Side-chain changes in a minibinder against a carboxymuconolactone decarboxylase-like protein

The starting design is a 94-residue minibinder that rests its β-sheet against a Clostridia protein containing a carboxymuconolactone decarboxylase-like domain. All structures and outcomes here come from computed models of the complex, not from measurements.

Target: MDFKEMMENFKKENGEIPKPLELLGQLDESLVVNHMTDMMFTYSKEAIPQKYKVLIALSAAIALGSQPCILNYTMRAKMAGASVQEIMEAFAIAKFSKAGTTLSSSLPALEWLVNNK

Starting binder: NPADGFDAEVNIYQYDDPNEMAAAVSYVDKKTGQDAAAVLINLYRDGDEWEPRAMIFVAKNATLDLEDRKALIENALDLADAEARRTLGVRIKR

Folding the sequences together gives this model.
């Protein structure tokens, strides 16, 4: 599928082309084609059922702090059959993953304190 | 009109960036009472209007044809614009 077909299909499915894809396409159409092909390939994998793929994407979005992605994947998870409880567990996992990052990022301060009791 | 078969609910969500917000339109099938589809409209501020930057259509199952999807997306834009006017006094660009 070429760039023009991909953008036409996306516009038909979603009403418009996301601004980042539009701008990237003006600069290098092949990067958009590869990105969209990778997306289709990624979601075609079958080892993880669709519901849990979306919950993984939600947890990643929470950890990265992307509010539009968090809302998008929350809605997709509900539509894929995830319960509120399952969605809250994905949130809890992402939240705890960020907490681990906070601990490790404090390492120089913790070392200084140990060395300067 | 394909949208006539659904009950719709609109909610507006302000993101931390004051130049970004979302309108979420949820569709429930009138006959079954089940969630059927949703449209997420990501909006960027353009003065006193808001520009759709992305629209995401999500369906519970893949049975909606492209004309029905188009009708639901167009209806979602109309509902989101009305809700933006009602709650925020702003317009969504078409």
């Amino acid at each position: 599928m070429d760039f023009k077909e991909m953008m036409e299909n996306f516009k038909k499915e979603n009403g418009e082309i996301p601004k980042p894809l539009e701008l990237l396409g003006q600069l290098d159409e092949s990067l958009v084609v590869n990105h969209m092909t990778d997306m289709m390939f990624t979601y075609s994998k079958e080892a993880i059922p669709q519901k849990y793929k979306v919950l993984i994407a939600l947890s990643a979005a929470i950890a990265l702090g992307s509010q539009p992605c968090i809302l998008n994947y929350t809605m997709r998870a509900k539509m894929a059959g995830a319960s509120v409880q399952e969605i809250m567990e994905a949130f809890a996992i992402a939240k705890f993953s960020k907490a681990g990052t906070t601990l490790s990022s404090s390492l120089p301060a913790l070392e200084w304190l140990v060395n300067n009791k | 009109n394909p949208a006539d078969g659904f009950d719709a609910e609109v909610n507006i969500y302000q993101y931390d960036d004051p130049n970004e917000m979302a309108a979420a339109v949820s569709y429930v099938d009138k006959k079954t009472g089940q969630d059927a589809a949703a449209v997420l409209i990501n909006l960027y501020r353009d003065g006193d209007e808001w520009e759709p930057r992305a629209m995401i259509f999500v369906a519970k199952n893949a049975t909606l044809d492209l004309e029905d999807r188009k009708a639901l997306i167009e209806n979602a834009l109309d509902l989101a614009d009305a809700e933006a006017r009602r709650t925020l006094g702003v317009r969504i660009k078409r």

On one side, binder Y13, Y15, D16, A24, L40, I56 and V58 meet the helical target stretch from Q67 to M79. On the other, A54, M55 and F57 of strand 4 run beside target N14 to P18, while the binder's first helix sets I73 against target N14 and pairs R69 with target E13. Each mutant is built on the incumbent, the best design so far, and compared with it.

Q34->E + K60->P + R69->K scores level with the incumbent and is not kept. Binder position 34 has no steady contact either way, and the loop proline packs on target M79, which the lysine only grazed. K69 trades arginine's salt bridge to target E13 for hydrogen bonds to the backbone of K12 and E13. Gains and losses may cancel.

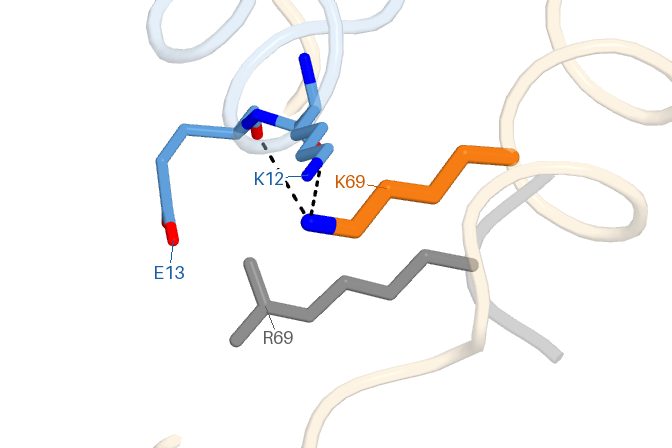
R69->K beside target K12 and E13, with the old side chain gray, the new one orange and target residues blue. Here and below, any dashes link polar atoms that lie close in one sampled model; the text goes by what most predictions agree on, which may be fewer bonds.

A8->G + E51->M + I56->F is predicted to improve binding and becomes the incumbent. Binder positions 8 and 51 lie in strands and make no steady target contact before or after. On strand 4, I56 packed on target N72, whereas F56 reaches target F10. Aromatic pairing is a plausible benefit, but no replacement here is tested alone.

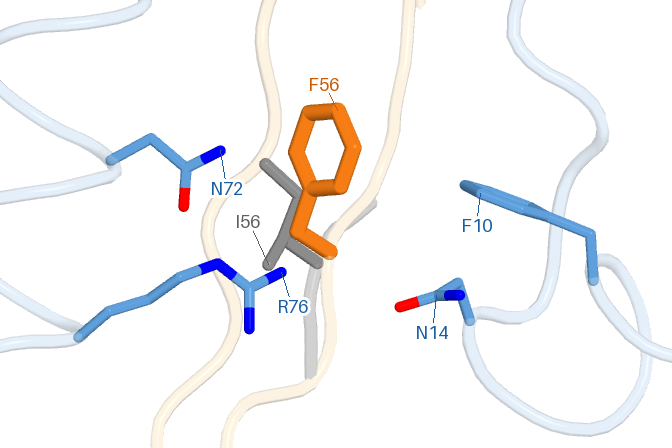
I56->F with target F10, N14, N72 and R76.

K60->I + R69->K scores below the incumbent. Binder position 60 leaves target M79 and only brushes E13. R69 both packed on target E13 and formed a salt bridge with it, while K69 just hydrogen-bonds to the backbone of target K12. Since K69 was tolerated earlier, the cost may depend on the accompanying replacements.

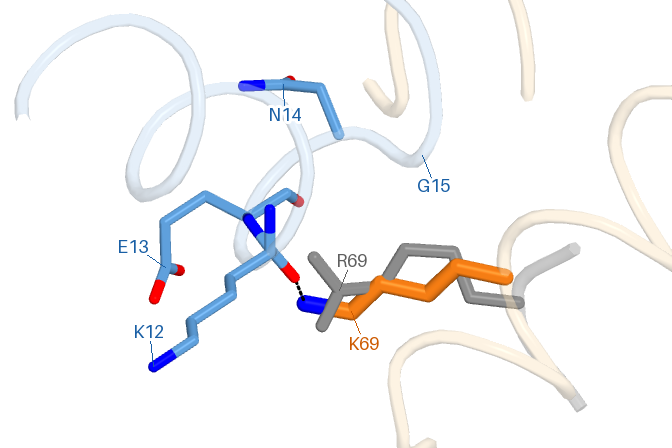
R69->K with target K12, E13, N14 and G15, the old binder laid onto the new pose.

Y15->E is expected to hurt badly. The binder's loop tyrosine lay against target Q67 and P68, and with glutamate the model finds no reliable placement for the binder. A broad ring suits the nonpolar face of a proline, which a flexible, charged side chain probably covers poorly.

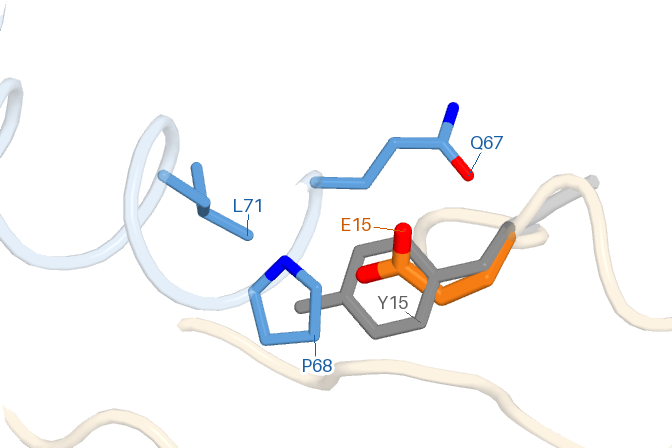
Y15->E with target Q67, P68 and L71, laid onto the earlier design's pose.

L40->Q + M55->P + F57->Y is far inferior by the score and yields no trustworthy complex. Binder L40, on strand 3, packed on target L71, N72 and M75; M55 lay against target E16, and F57 made a backbone hydrogen bond to target N14. Glutamine brings polarity to a largely greasy patch and proline can disrupt strand 4, but their effects cannot be separated from the tyrosine's.

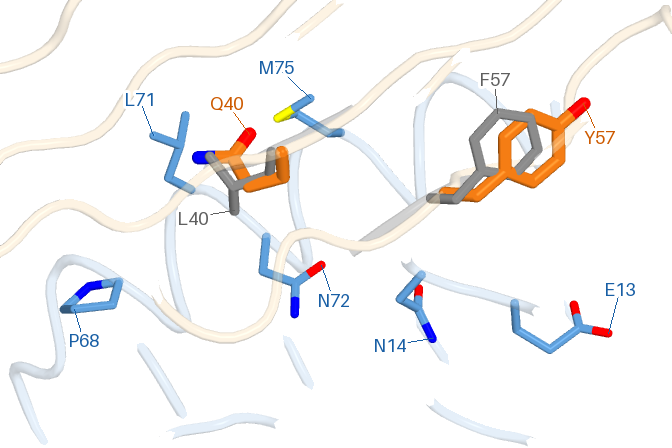
L40->Q and F57->Y with target E13, N14, P68, L71, N72 and M75, laid onto the earlier design's pose.

K60->V is predicted to be harmless, without displacing the incumbent. Valine packs on target M79 as lysine did, so this binder loop contact appears to need some hydrocarbon more than a charge.

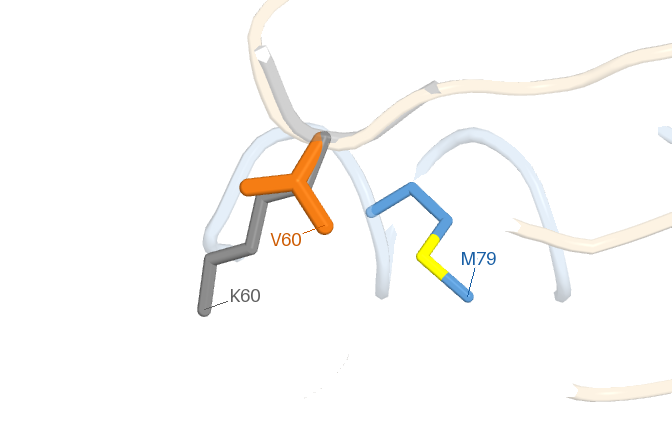
K60->V beside target M79.

R53->E + A54->V leaves the score about the same and is set aside. Binder R53 shared a backbone hydrogen bond with target K19, whereas E53 packs on P18. Position 54 moves from target P18 to E16, adding a backbone hydrogen bond. Binder F57 shifts from target N14 to M75 and R76, and F56 loses target F10, so strand 4 seems to exchange contacts for no net gain.

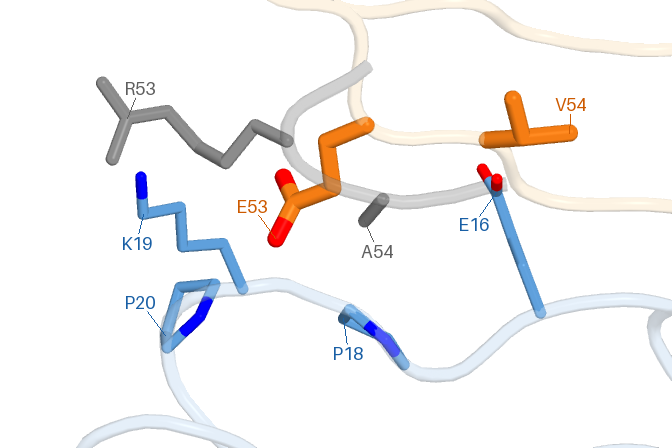
R53->E and A54->V with target E16, P18, K19 and P20.

V58->Y is expected to help and is carried forward. At the end of binder strand 4, tyrosine keeps valine's packing on target R76 and M79 and adds a hydrogen bond to target N72. Binder A38 also gains contact with M79. The long ring with a polar tip appears to suit this mixed helical surface.

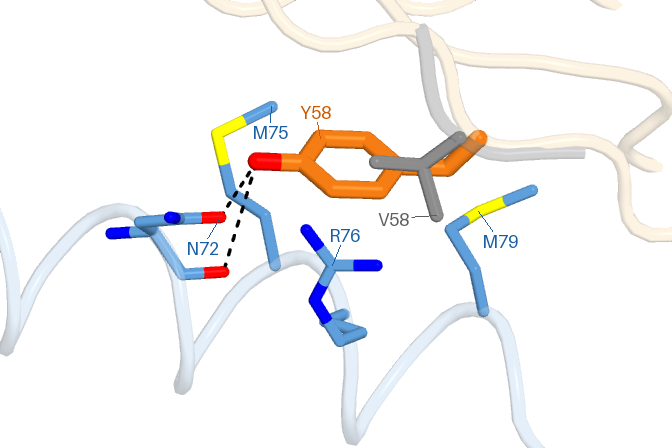
V58->Y with target N72, M75, R76 and M79.

I73->Y is predicted to impair binding sharply. Both side chains pack on target N14 and G15, but binder L66 now loses target K12, and R69 loses its packing and backbone hydrogen bond to target E13. The bulkier ring may push the binder's helix away from this stretch.

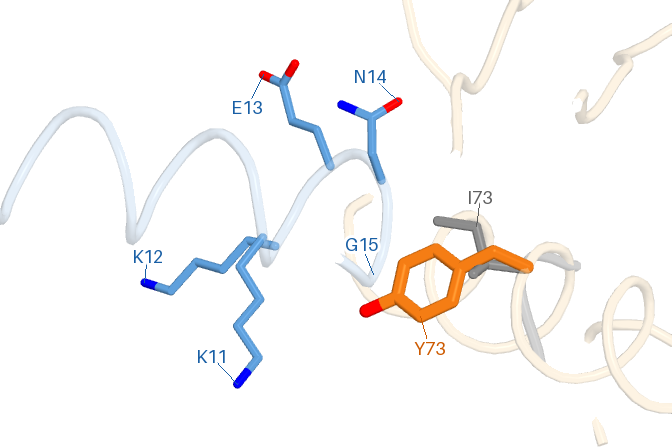
I73->Y with target K11, K12, E13, N14 and G15.

F56->I + Y58->P scores above the incumbent and takes its place. The restored isoleucine gives up phenylalanine's packing on target F10 and N72, instead packing on target N14 and bonding to it backbone to backbone. P58 drops tyrosine's contacts with target N72 and R76 and only grazes M79. Elsewhere, binder D35 meets target M79, Y44 meets K19, and R53 forms a salt bridge with E16. The benefit may come from a reseated strand 4, though neither replacement can be credited alone.

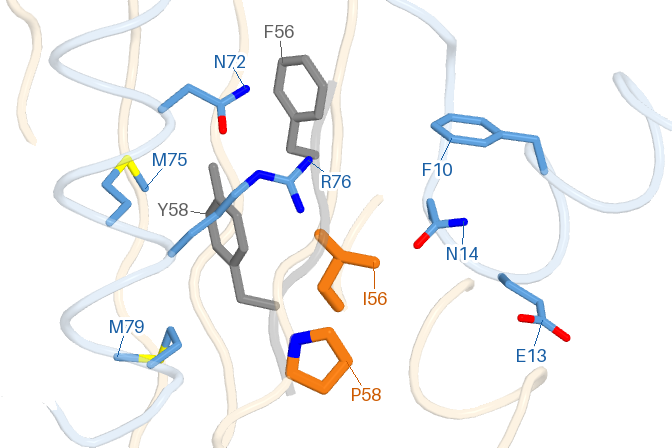
F56->I and Y58->P with target F10, E13, N14, N72, M75, R76 and M79.

D35->K + Y44->H + R53->Q falls far below the incumbent in score. In a binder loop, D35 packed on target M79, whereas K35 sits near the like charge of target K78. H44, on strand 3, loses tyrosine's contact with target K19. Neutral Q53 packs on target P18 in place of arginine's salt bridges to E16 and E22. Repulsion and lost charge pairing could both contribute.

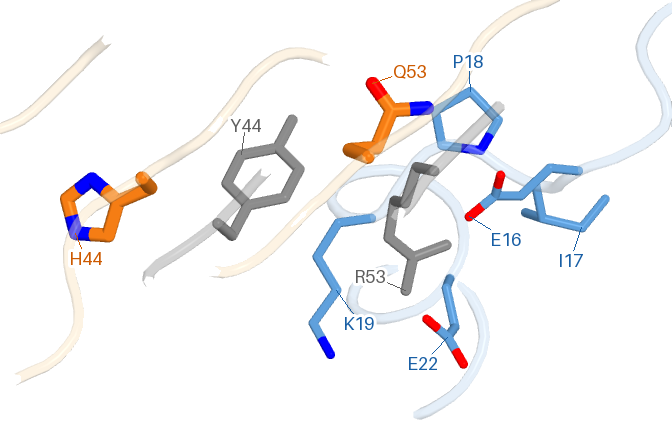
R53->Q and Y44->H with target E16, I17, P18, K19 and E22.

Y15->H + R53->F + P58->R is predicted to be very harmful, and no dependable pose emerges. The mutant removes the binder tyrosine covering target Q67, P68 and L71 and the arginine paired with target E16 and E22. It also adds positive charge where P58 skimmed target M79. Any of these could be responsible.

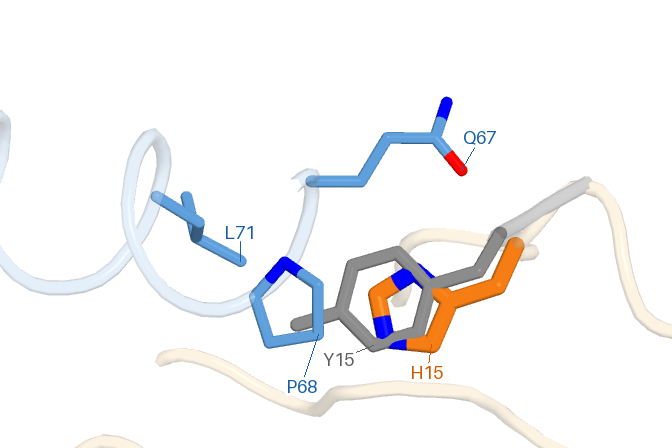
Y15->H with target Q67, P68 and L71, laid onto the earlier design's pose.

N42->Q + A54->V is inferior by the score. On binder strand 3, Q42 hydrogen-bonds to the backbone of target P68, which asparagine scarcely reached. V54 packs on target E16 but lacks alanine's backbone pairing with it. Binder D16 loses a hydrogen bond to target Q67, R53 its salt bridge to E16, and M55 its packing on F10. These losses seem to outweigh the new bond, though V54 was tolerated in an earlier setting.

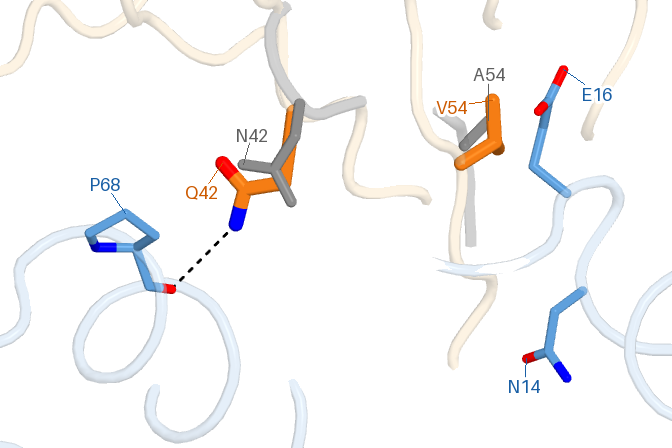
A54->V and N42->Q with target N14, E16 and P68.

A37->G is expected to hurt greatly. Both residues only skim target M79, so direct contact does not explain the result. The same interactions of binder D16, R53 and M55 disappear as in the previous mutant. Glycine is a poor strand former and may loosen strand 3, which supports the binding face.

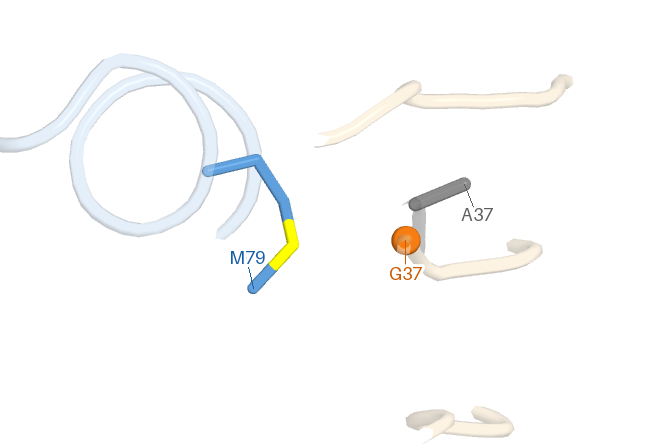
A37->G beside target M79.

Y15->H + A38->I + A59->I scores far below the incumbent. Binder H15 keeps target Q67 and P68 but loses L71, which binder Y13 picks up. I38, on strand 3, adds target M75 to its M79 contact, and I59, in a loop, packs more fully on M79, while binder D35 leaves it. The extra packing does not rescue the mutant. Histidine is a suspect, given the other results at position 15, but crowding is also possible.

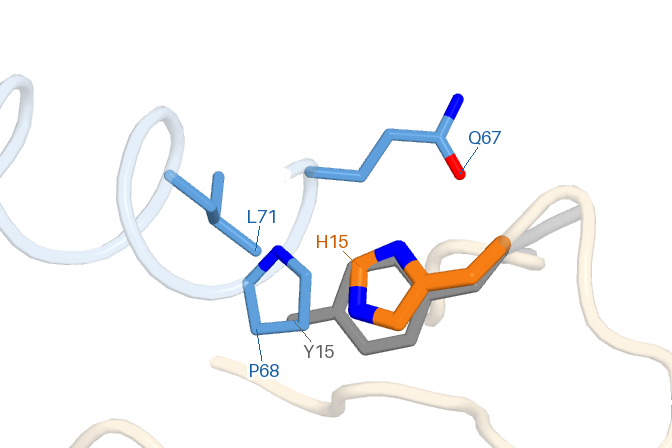
Y15->H with target Q67, P68 and L71.

I56->H is predicted to impair binding. The backbone hydrogen bond to target N14 survives, but the packing on it goes, and binder L66 and R69 lose contacts with target E13. Both isoleucine and phenylalanine have served here, so histidine's polarity is a likelier problem than its ring.

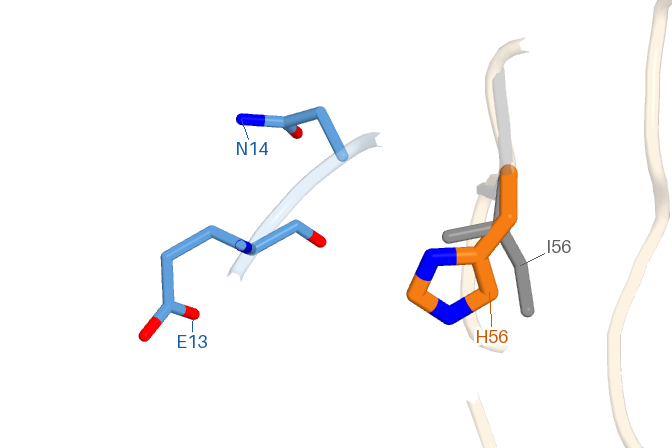
I56->H with target E13 and N14.

The best design overall is the one produced by F56->I + Y58->P. It scores far above the start and has a confidently predicted interface. With position 56 back to isoleucine, its net changes are A8->G + E51->M + V58->P.

Final binder: NPADGFDGEVNIYQYDDPNEMAAAVSYVDKKTGQDAAAVLINLYRDGDEWMPRAMIFPAKNATLDLEDRKALIENALDLADAEARRTLGVRIKR

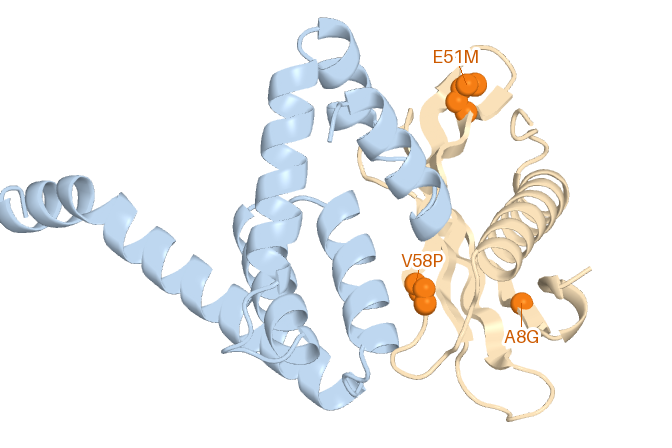
The final complex, with the target pale blue, the binder pale orange and side chains that differ from the start as orange spheres.

The predictions favor a binder that holds both parts of this site. Along the target helix, they favor tyrosine at binder position 15 over target Q67, P68 and L71, with D16 hydrogen-bonding to Q67, and nonpolar A24, A38, L40 and F57 around target M75 and M79. Along target N14 to E22, they favor backbone pairing through binder A54 and I56, a hydrophobic side chain at 56, and M55 against target F10 and P18. Arginine at 53 suits target E16 and E22 in the final pose, although glutamate was tolerated in an earlier one. Position 58 does well as tyrosine beside F56 and better as proline beside I56, while position 60 accepts lysine or valine.

The clearest things to avoid, by these predictions, are glutamate at binder position 15, glycine at 37, tyrosine at 73 and histidine at 56. Histidine at 15, glutamine at 40, proline at 55 and lysine near target K78 are also suspect, though each appears only alongside other replacements.